# Reshaping a minibinder for a histidine phosphatase family protein

The target is a histidine phosphatase family protein: MPLFTFCGQQKEKESESGNESAAPEYSATYYLIRHAEKVRTDPKDPDPALNIDGMMRAKRWATYFEPIKLDEIYITKYIRTKQTISFIAQQKQISPKRYDPNTIYSEEFLKETNGKTVLIAGHSNTTPQLVNQLLGEEKFKEMDDSDNSTLFKVTIDGPDKKVETIIVE

The starting minibinder is: MEEEELSEEEAEKAIRKALYAMAKNRNGIDWAFFQLFREAEQKYGGDEEFLELLSFILKFALIDAWLDEEDEQ

Backbone model:
């Protein structure tokens, strides 16, 4: 039994957690990437798949994430996001969840991902948008159309929010 | 266990057979993987690690099929 009381005096303790409870009481790590290189030879294709460079990048993404714990993987409805994380999903034995970039940033998503490390594959416009939403500020613009190598790592620990941009060649 | 039971030539033949079978289905996914194989052969045919690349493409297609089955369940 807790002598708790003591605790009472409190000591150190709960006061620090008390202050942090004024901010959302959650922590999470989000890794966000754009889909890998897609086929571009048919501008009428509404859902182009990855080309060979994209498949090879998908393998390099799996190499990058091999030592990193992942709890969940999110993909859009487009085949290229699924293909980008396919080796990771098999490696981690995780079934990806589909998301709509227009609605993913929500109280439900934050609650679902609380305490988790999550990989989110998206697109050149929606990926930096979601990074900005997670940070609560407009820090990043749309990614260059030729950029398939940038990883955004967003770490949230109560009120503290950090972002790293990592280039994975 | 016999290491030569599946020589590199036999492995490549088996992989090519699987990829061609996928192309015969002519659905959107299978066709995309056949095109991926054609691109790989064009860019990397003759390279000493081309067999590994072919096995990689086949694995890619199999994982994609596995993910599709999970979506339907």
């Amino acid at each position: 039994m807790p002598l708790f009381t003591f605790c009472g005096q409190q000591k150190e303790k709960e006061s620090e957690s008390g202050n942090e409870s004024a901010a959302p009481e959650y922590s999470a790590t989000y890794y966000l990437i754009r889909h890998a290189e897609k086929v571009r030879t048919d501008p009428k294709d509404p859902d182009p798949a990855l080309n060979i460079d994209g498949m090879m990048r998908a393998k390099r993404w799996a190499t990058y994430f091999e030592p990193i714990k992942l709890d969940e993987i999110y993909i859009t409805k487009y085949i290229r996001t699924k293909q980008t994380i396919s080796f990771i999903a098999q490696q981690k034995q995780i079934s990806p969840k589909r998301y709509d970039p227009n609605t993913i940033y929500s109280e439900e998503f934050l609650k679902e991902t609380n305490g988790k490390t999550v990989l989110i594959a998206g697109h050149s416009n929606t990926t930096p948008q979601l990074v900005n939403q997670l940070l609560g500020e407009e820090k990043f613009k749309e990614m260059d159309d030729s950029d398939n190598s940038t990883l955004f790592k967003v770490t949230i620990d109560g009120p503290d929010k950090k972002v790293e941009t990592i280039i994975v060649e | 266990m016999e290491e030569e039971e599946l020589s590199e030539e036999e492995a490549e033949k088996a992989i090519r057979k699987a990829l061609y079978a996928m192309a015969k289905n002519r659905n959107g996914i299978d066709w995309a993987f056949f095109q991926l194989f054609r691109e790989a052969e064009q860019k990397y045919g003759g390279d000493e690690e081309f067999l590994e690349l072919l096995s990689f493409i086949l694995k890619f297609a199999l994982i994609d099929a596995w993910l599709d089955e999970e979506d339907e369940q």

All structures and outcomes here are computed predictions, and none has been measured in the lab.

## 1. D64N and D71E

On the binder's third helix, D64 forms a salt bridge with target K82, and D71 forms one with target R98. Can the D64N and D71E variant out-bind the starting design?

Yes, it is predicted to, and it becomes the working design. N64 gives up its salt bridge but lies against target K82 and Q83 and hydrogen-bonds to S86, while E71 keeps the bridge to R98. The new hydrogen bond or glutamate's longer reach could be helping.

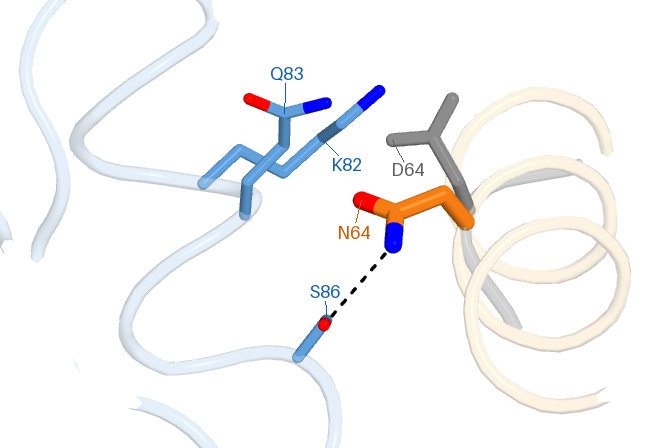
D64N, with the old side chain in gray, the new one in orange, and target K82, Q83 and S86 in blue. Throughout, dashed lines are the polar contacts of just the one model drawn; the text counts only contacts that most of the models share.

## 2. L36W and F60W

Binder L36, on the second helix, rests against target N51, I52 and M55, while F60, on the third, meets target M55, Q83 and F87. Should L36W with F60W count as a gain in binding?

No, predicted binding falls sharply, and the binder no longer settles into a reliable position. Two tryptophans may be too bulky for the space around target M55.

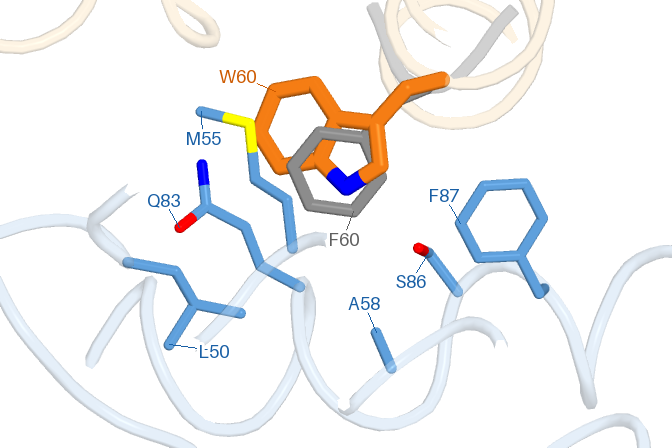
F60W beside target M55, Q83, S86 and F87.

## 3. Q35W and L67M

Binder Q35 only grazes target V39, whereas L67 nestles among target K82, S86, A89 and P96. Do Q35W and L67M improve affinity?

No, predicted affinity drops steeply. W35 finds no lasting partner, M67 keeps leucine's neighbors, and binder W66 loses target Q90. These modest changes do not explain so large a fall.

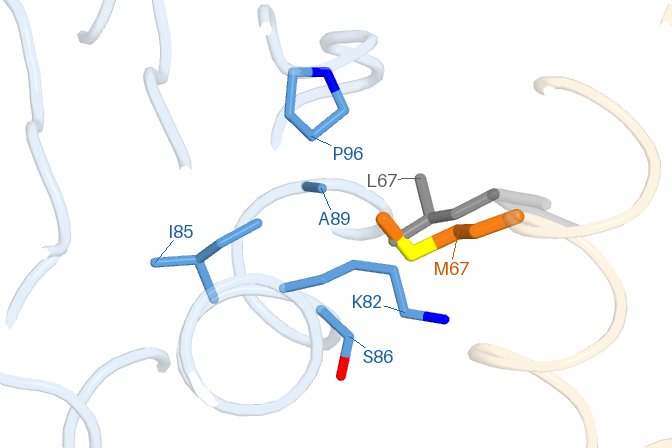
L67M among target K82, I85, S86, A89 and P96.

## 4. F56T and F60M

Binder F56 touches target M55 and K59, and a helical turn away, F60 touches target M55, Q83 and F87. Which way does binding move with F56T and F60M?

Upward, in the prediction, so both swaps join the working design. T56 keeps the old partners and adds target F87, M60 holds the same ones as before, and binder K59 comes against F87 too. Smaller side chains may let the helix sit more comfortably, though neither swap can take the credit alone.

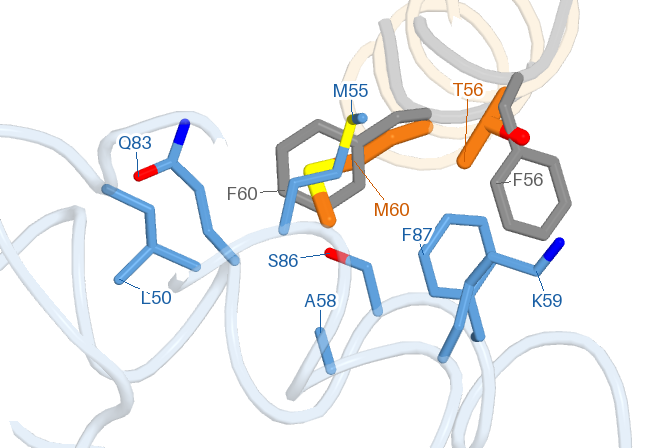
F56T and F60M facing target M55, K59, Q83 and F87.

## 5. A32G and K59T

Binder A32 brushes target A49, I79 and Q83, and binder K59 leans on target F87. Can a variant with A32G and K59T out-bind the working design?

No, it is predicted to fall far short. T59 still reaches F87, but G32 has no stable contact, and binder E39 loses its hydrogen bond to the backbone of target I52. Flexible glycine may unsettle the second helix.

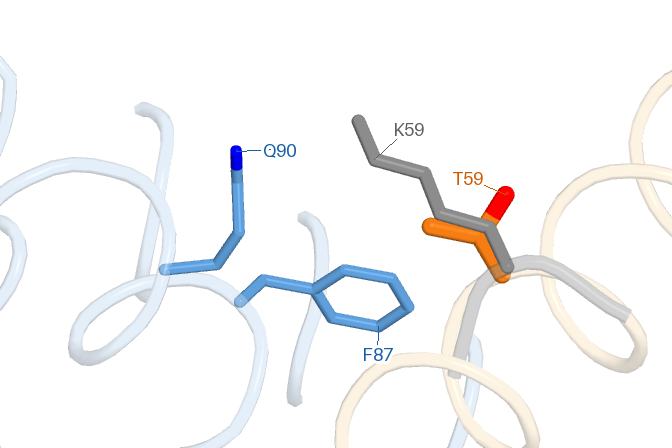
K59T near target F87 and Q90.

## 6. L53R and K59R

Binder L53 covers a hydrophobic patch of target I52, M55 and M56, while binder K59 lies against target F87. Should L53R with K59R be considered a gain?

No, the modelled loss of binding is large. R53 forms a salt bridge with target D53 but leaves both methionines, and binder E39 loses its hydrogen bond. R59 keeps F87 but sits near the target's own K59. Lost hydrophobic contact and repulsion between positive charges could both contribute.

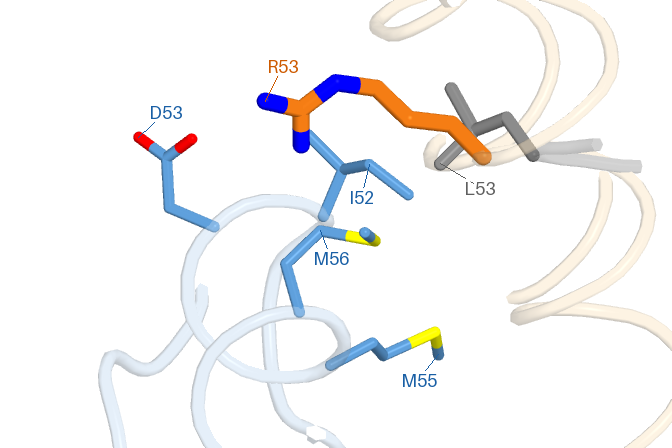
L53R with target I52, D53, M55 and M56.

## 7. L53G and I57W

Binder L53 spans target I52, M55 and M56, and its helical neighbor I57 also meets M55. Does affinity improve with L53G and I57W?

No, computed affinity is much lower. G53 hardly reaches I52 and M56, W57 touches only M55, and binder E39 again loses its hydrogen bond. Extra bulk one turn away apparently cannot replace the leucine, and glycine may also weaken the helix.

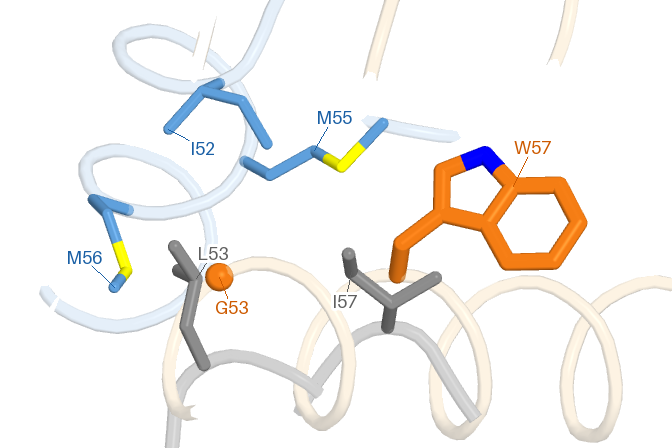
L53G and I57W opposite target I52, M55 and M56.

## 8. Y44F and L53R

Binder Y44 skims target I52, at the patch where L53 meets target I52, M55 and M56. Where do Y44F and L53R take binding?

Far downward, by prediction. F44 makes no consistent contact. R53 bridges to target D53 and keeps I52 and M56, but loses M55, and binder L36 parts from all its target neighbors. Again, a salt bridge seems a poor trade for a snug hydrophobic fit.

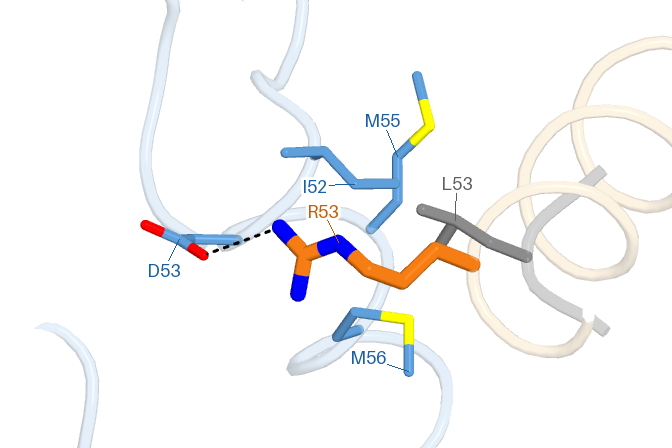
L53R alongside target I52, D53, M55 and M56.

## 9. T56A and D68Y

Binder T56 touches target M55, K59 and F87, and D68 pairs with the charge of target K82. Can the T56A and D68Y variant beat the working design?

No, its predicted binding is weaker. A56 no longer reaches F87. Y68 lies against target I75 and K82 without a salt bridge, although binder E71 picks one up with K82. Binder L67 also loses target K82 and A89. Either swap could be responsible.

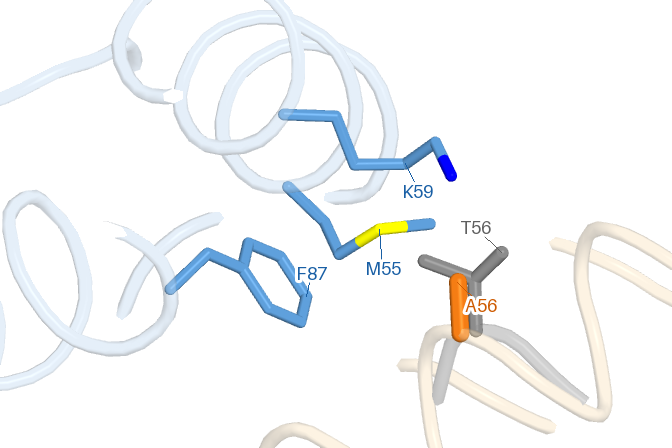
T56A beside target M55, K59 and F87.

## 10. T56I and I63L

Binder T56 meets target M55, K59 and F87, while I63 sits against target S86, F87 and Q90. Do T56I and I63L amount to a gain?

No, predicted binding suffers badly. Both new residues keep the old partners, while binder K59 gains a hydrogen bond to target Q90 and L67 loses target A89. The contacts offer little explanation, though side-chain shape may matter around F87.

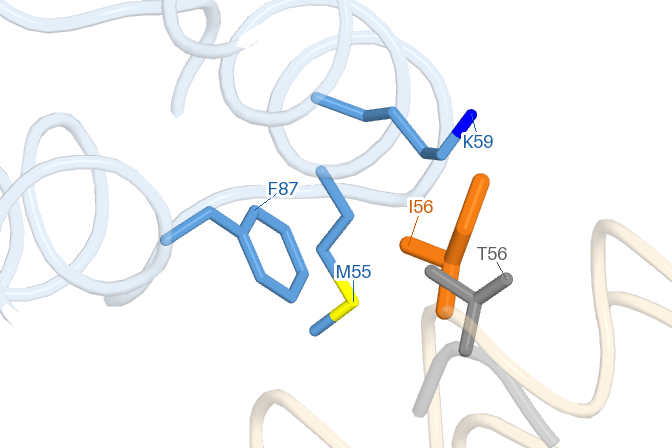
T56I with target M55, K59 and F87.

## 11. F33L and M60F

Binder F33 lightly touches target Q83, and M60 lies against target M55, Q83 and F87. Is affinity improved by F33L together with the reversal M60F?

No, predicted affinity holds about steady, and the working design stays. L33 has no regular contact, F60 takes over methionine's partners, and binder K43 and Y44 gain polar contacts with target D53. Position 60 seems to accept either residue, hinting that F56T mattered more in round 4.

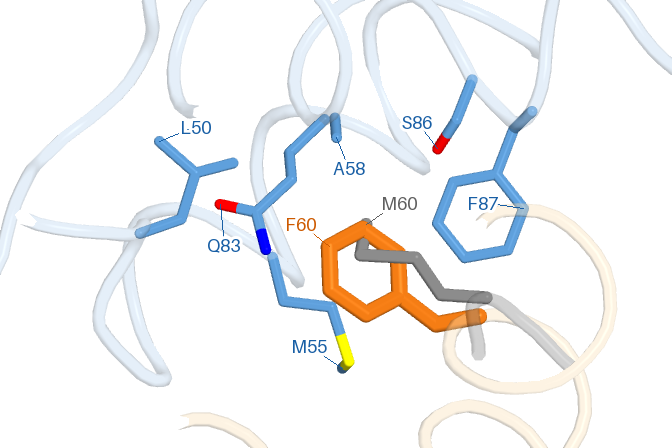
M60F among target M55, Q83, S86 and F87.

## 12. L36M and T56K

Binder L36 contacts target N51, I52 and M55, and T56 contacts target M55, K59 and F87. In which direction do L36M and T56K move binding?

Neither: predicted binding stays roughly flat, so the swaps are left behind. M36 trades target N51 for L50, and K56 keeps target M55 and K59 but loses F87. Both side chains are flexible, which may help them fit.

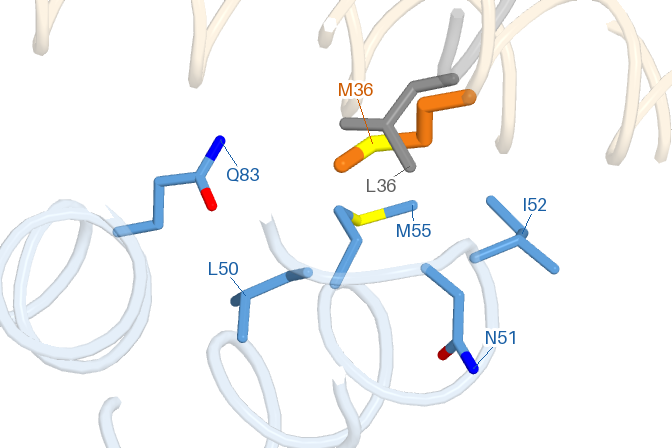
L36M near target L50, N51, I52 and M55.

## 13. G28A and I29E

On the binder's second helix, G28 has no lasting target contact, and I29 rests on target I79. Can the G28A and I29E variant out-bind the working design?

Yes, in the prediction it can, and both swaps are carried forward. E29 still touches I79 and adds a salt bridge to target K82, while A28 stays off the interface. The charge pair is a plausible cause, but alanine may also steady the helix.

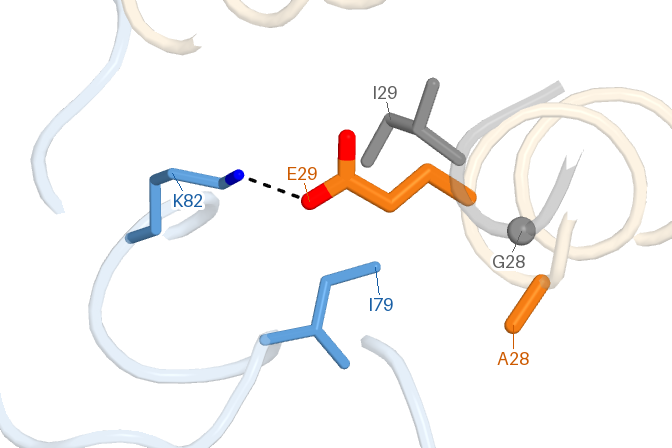
G28A and I29E with target I79 and K82.

## 14. Y20A and L53V

Binder Y20, on the first helix, has no steady partner on the target, and L53 now rests on target M56. Should Y20A with L53V be called a gain?

No, it is predicted to lose binding. A20 remains out of contact, and V53 only grazes target I52 and M55, although binder K43 gains a salt bridge to target D53. Valine may be too short for this patch, or removing Y20 may disturb the binder's fold.

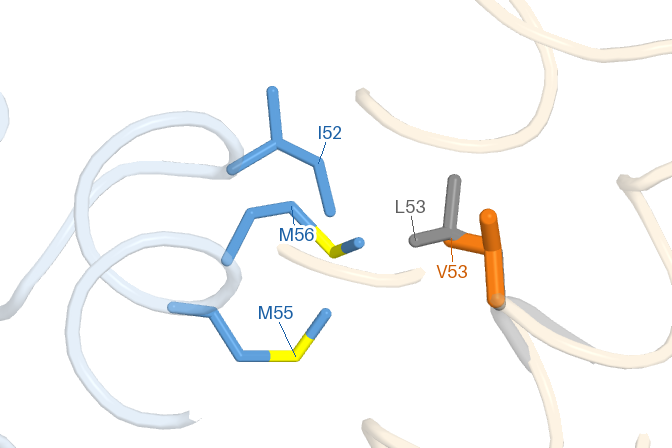
L53V facing target I52, M55 and M56.

## 15. K59T and E70K

Binder K59 lies along target F87, and E70 hydrogen-bonds to target S95. Do K59T and E70K raise affinity?

No, modelled affinity is about the same, and neither is kept. T59 retains F87, while K70 merely brushes S95, so that hydrogen bond looks dispensable. The tolerance of K59T here points toward A32G as the trouble in round 5, without proving it.

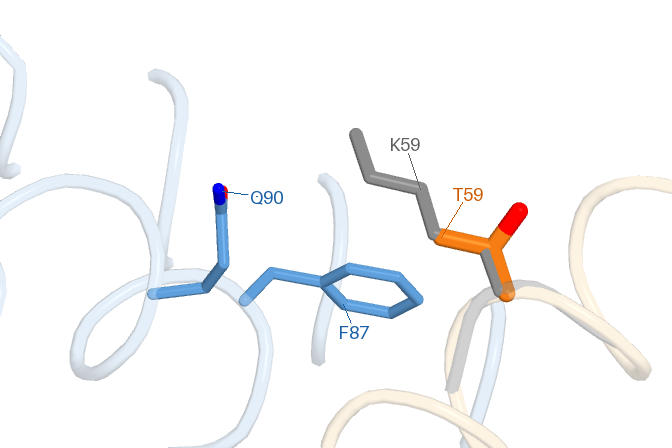
K59T beside target F87 and Q90.

## 16. E29Y and I63Y

Binder E29 touches target I79 and bridges to K82, while I63 meets target S86, F87 and Q90. Which way does binding go with E29Y and I63Y?

Steeply downward, the prediction says. Y29 holds neither former partner. Y63 keeps isoleucine's neighbors, but binder K59 loses target F87. The missing salt bridge and crowding by the ring at 63 are both possible causes.

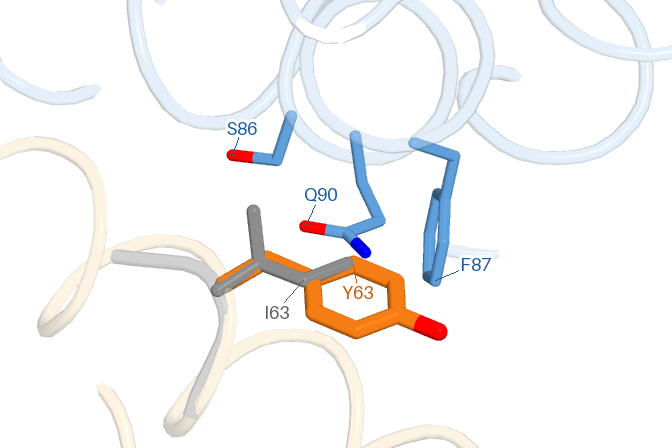
I63Y against target S86, F87 and Q90.

## 17. E29K and L36F

Binder E29 engages target I79 and K82, and L36 sits against target N51 and I52. Can the E29K and L36F variant outdo the working design?

No, its predicted binding is far weaker. Neither new residue keeps a stable contact, binder E39 lets go of target I52, and binder K59 leaves target F87. Lysine may be repelled by target K82, and a rigid ring may not fit at 36.

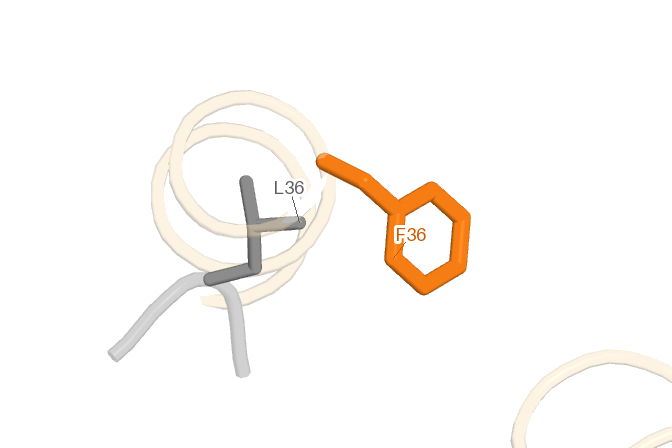
L36F, with the old binder laid onto the new pose and no target residue close enough to draw.

## What this target wants

The best design comes from round 13 and carries G28A, I29E, F56T, F60M, D64N and D71E. Its interface is confidently modelled, and it is predicted to bind far better than the start.

Its sequence is: MEEEELSEEEAEKAIRKALYAMAKNRNAEDWAFFQLFREAEQKYGGDEEFLELLSTILKMALINAWLDEEEEQ

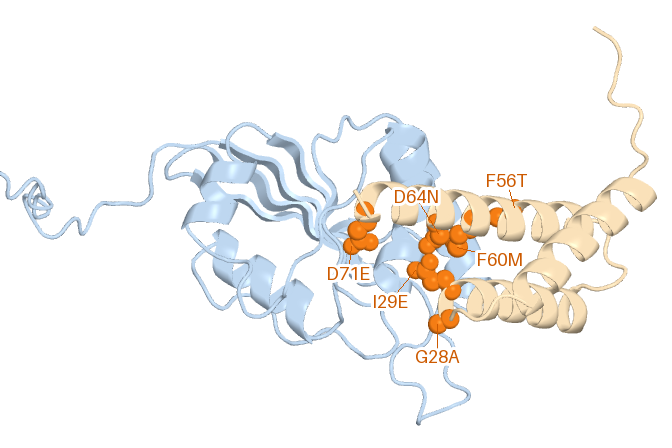
The final complex, with the target in pale blue, the binder in pale orange, and side chains that differ from the start as orange spheres.

The predictions favor moderately sized side chains over target I52, M55, M56 and F87. On the binder, that means leucine or methionine at 36, leucine at 53, threonine at 56, methionine or phenylalanine at 60, and isoleucine at 57 and 63. Binder L67 extends this surface to target A89 and P96.

Around that core, they favor polar partners: binder E29 and D68 for target K82, E71 for target R98, N64 for target S86, and E39 for the backbone of target I52. Binder positions 59 and 70 appear more forgiving.

Because swaps came in pairs, blame for any single one is an inference. Still, the predictions argue against aromatic rings at binder positions 36 and 63, new glycines in the contacting helices, a charged or shortened residue at 53, and removing the acidic side chains at 29 and 68 that face target K82.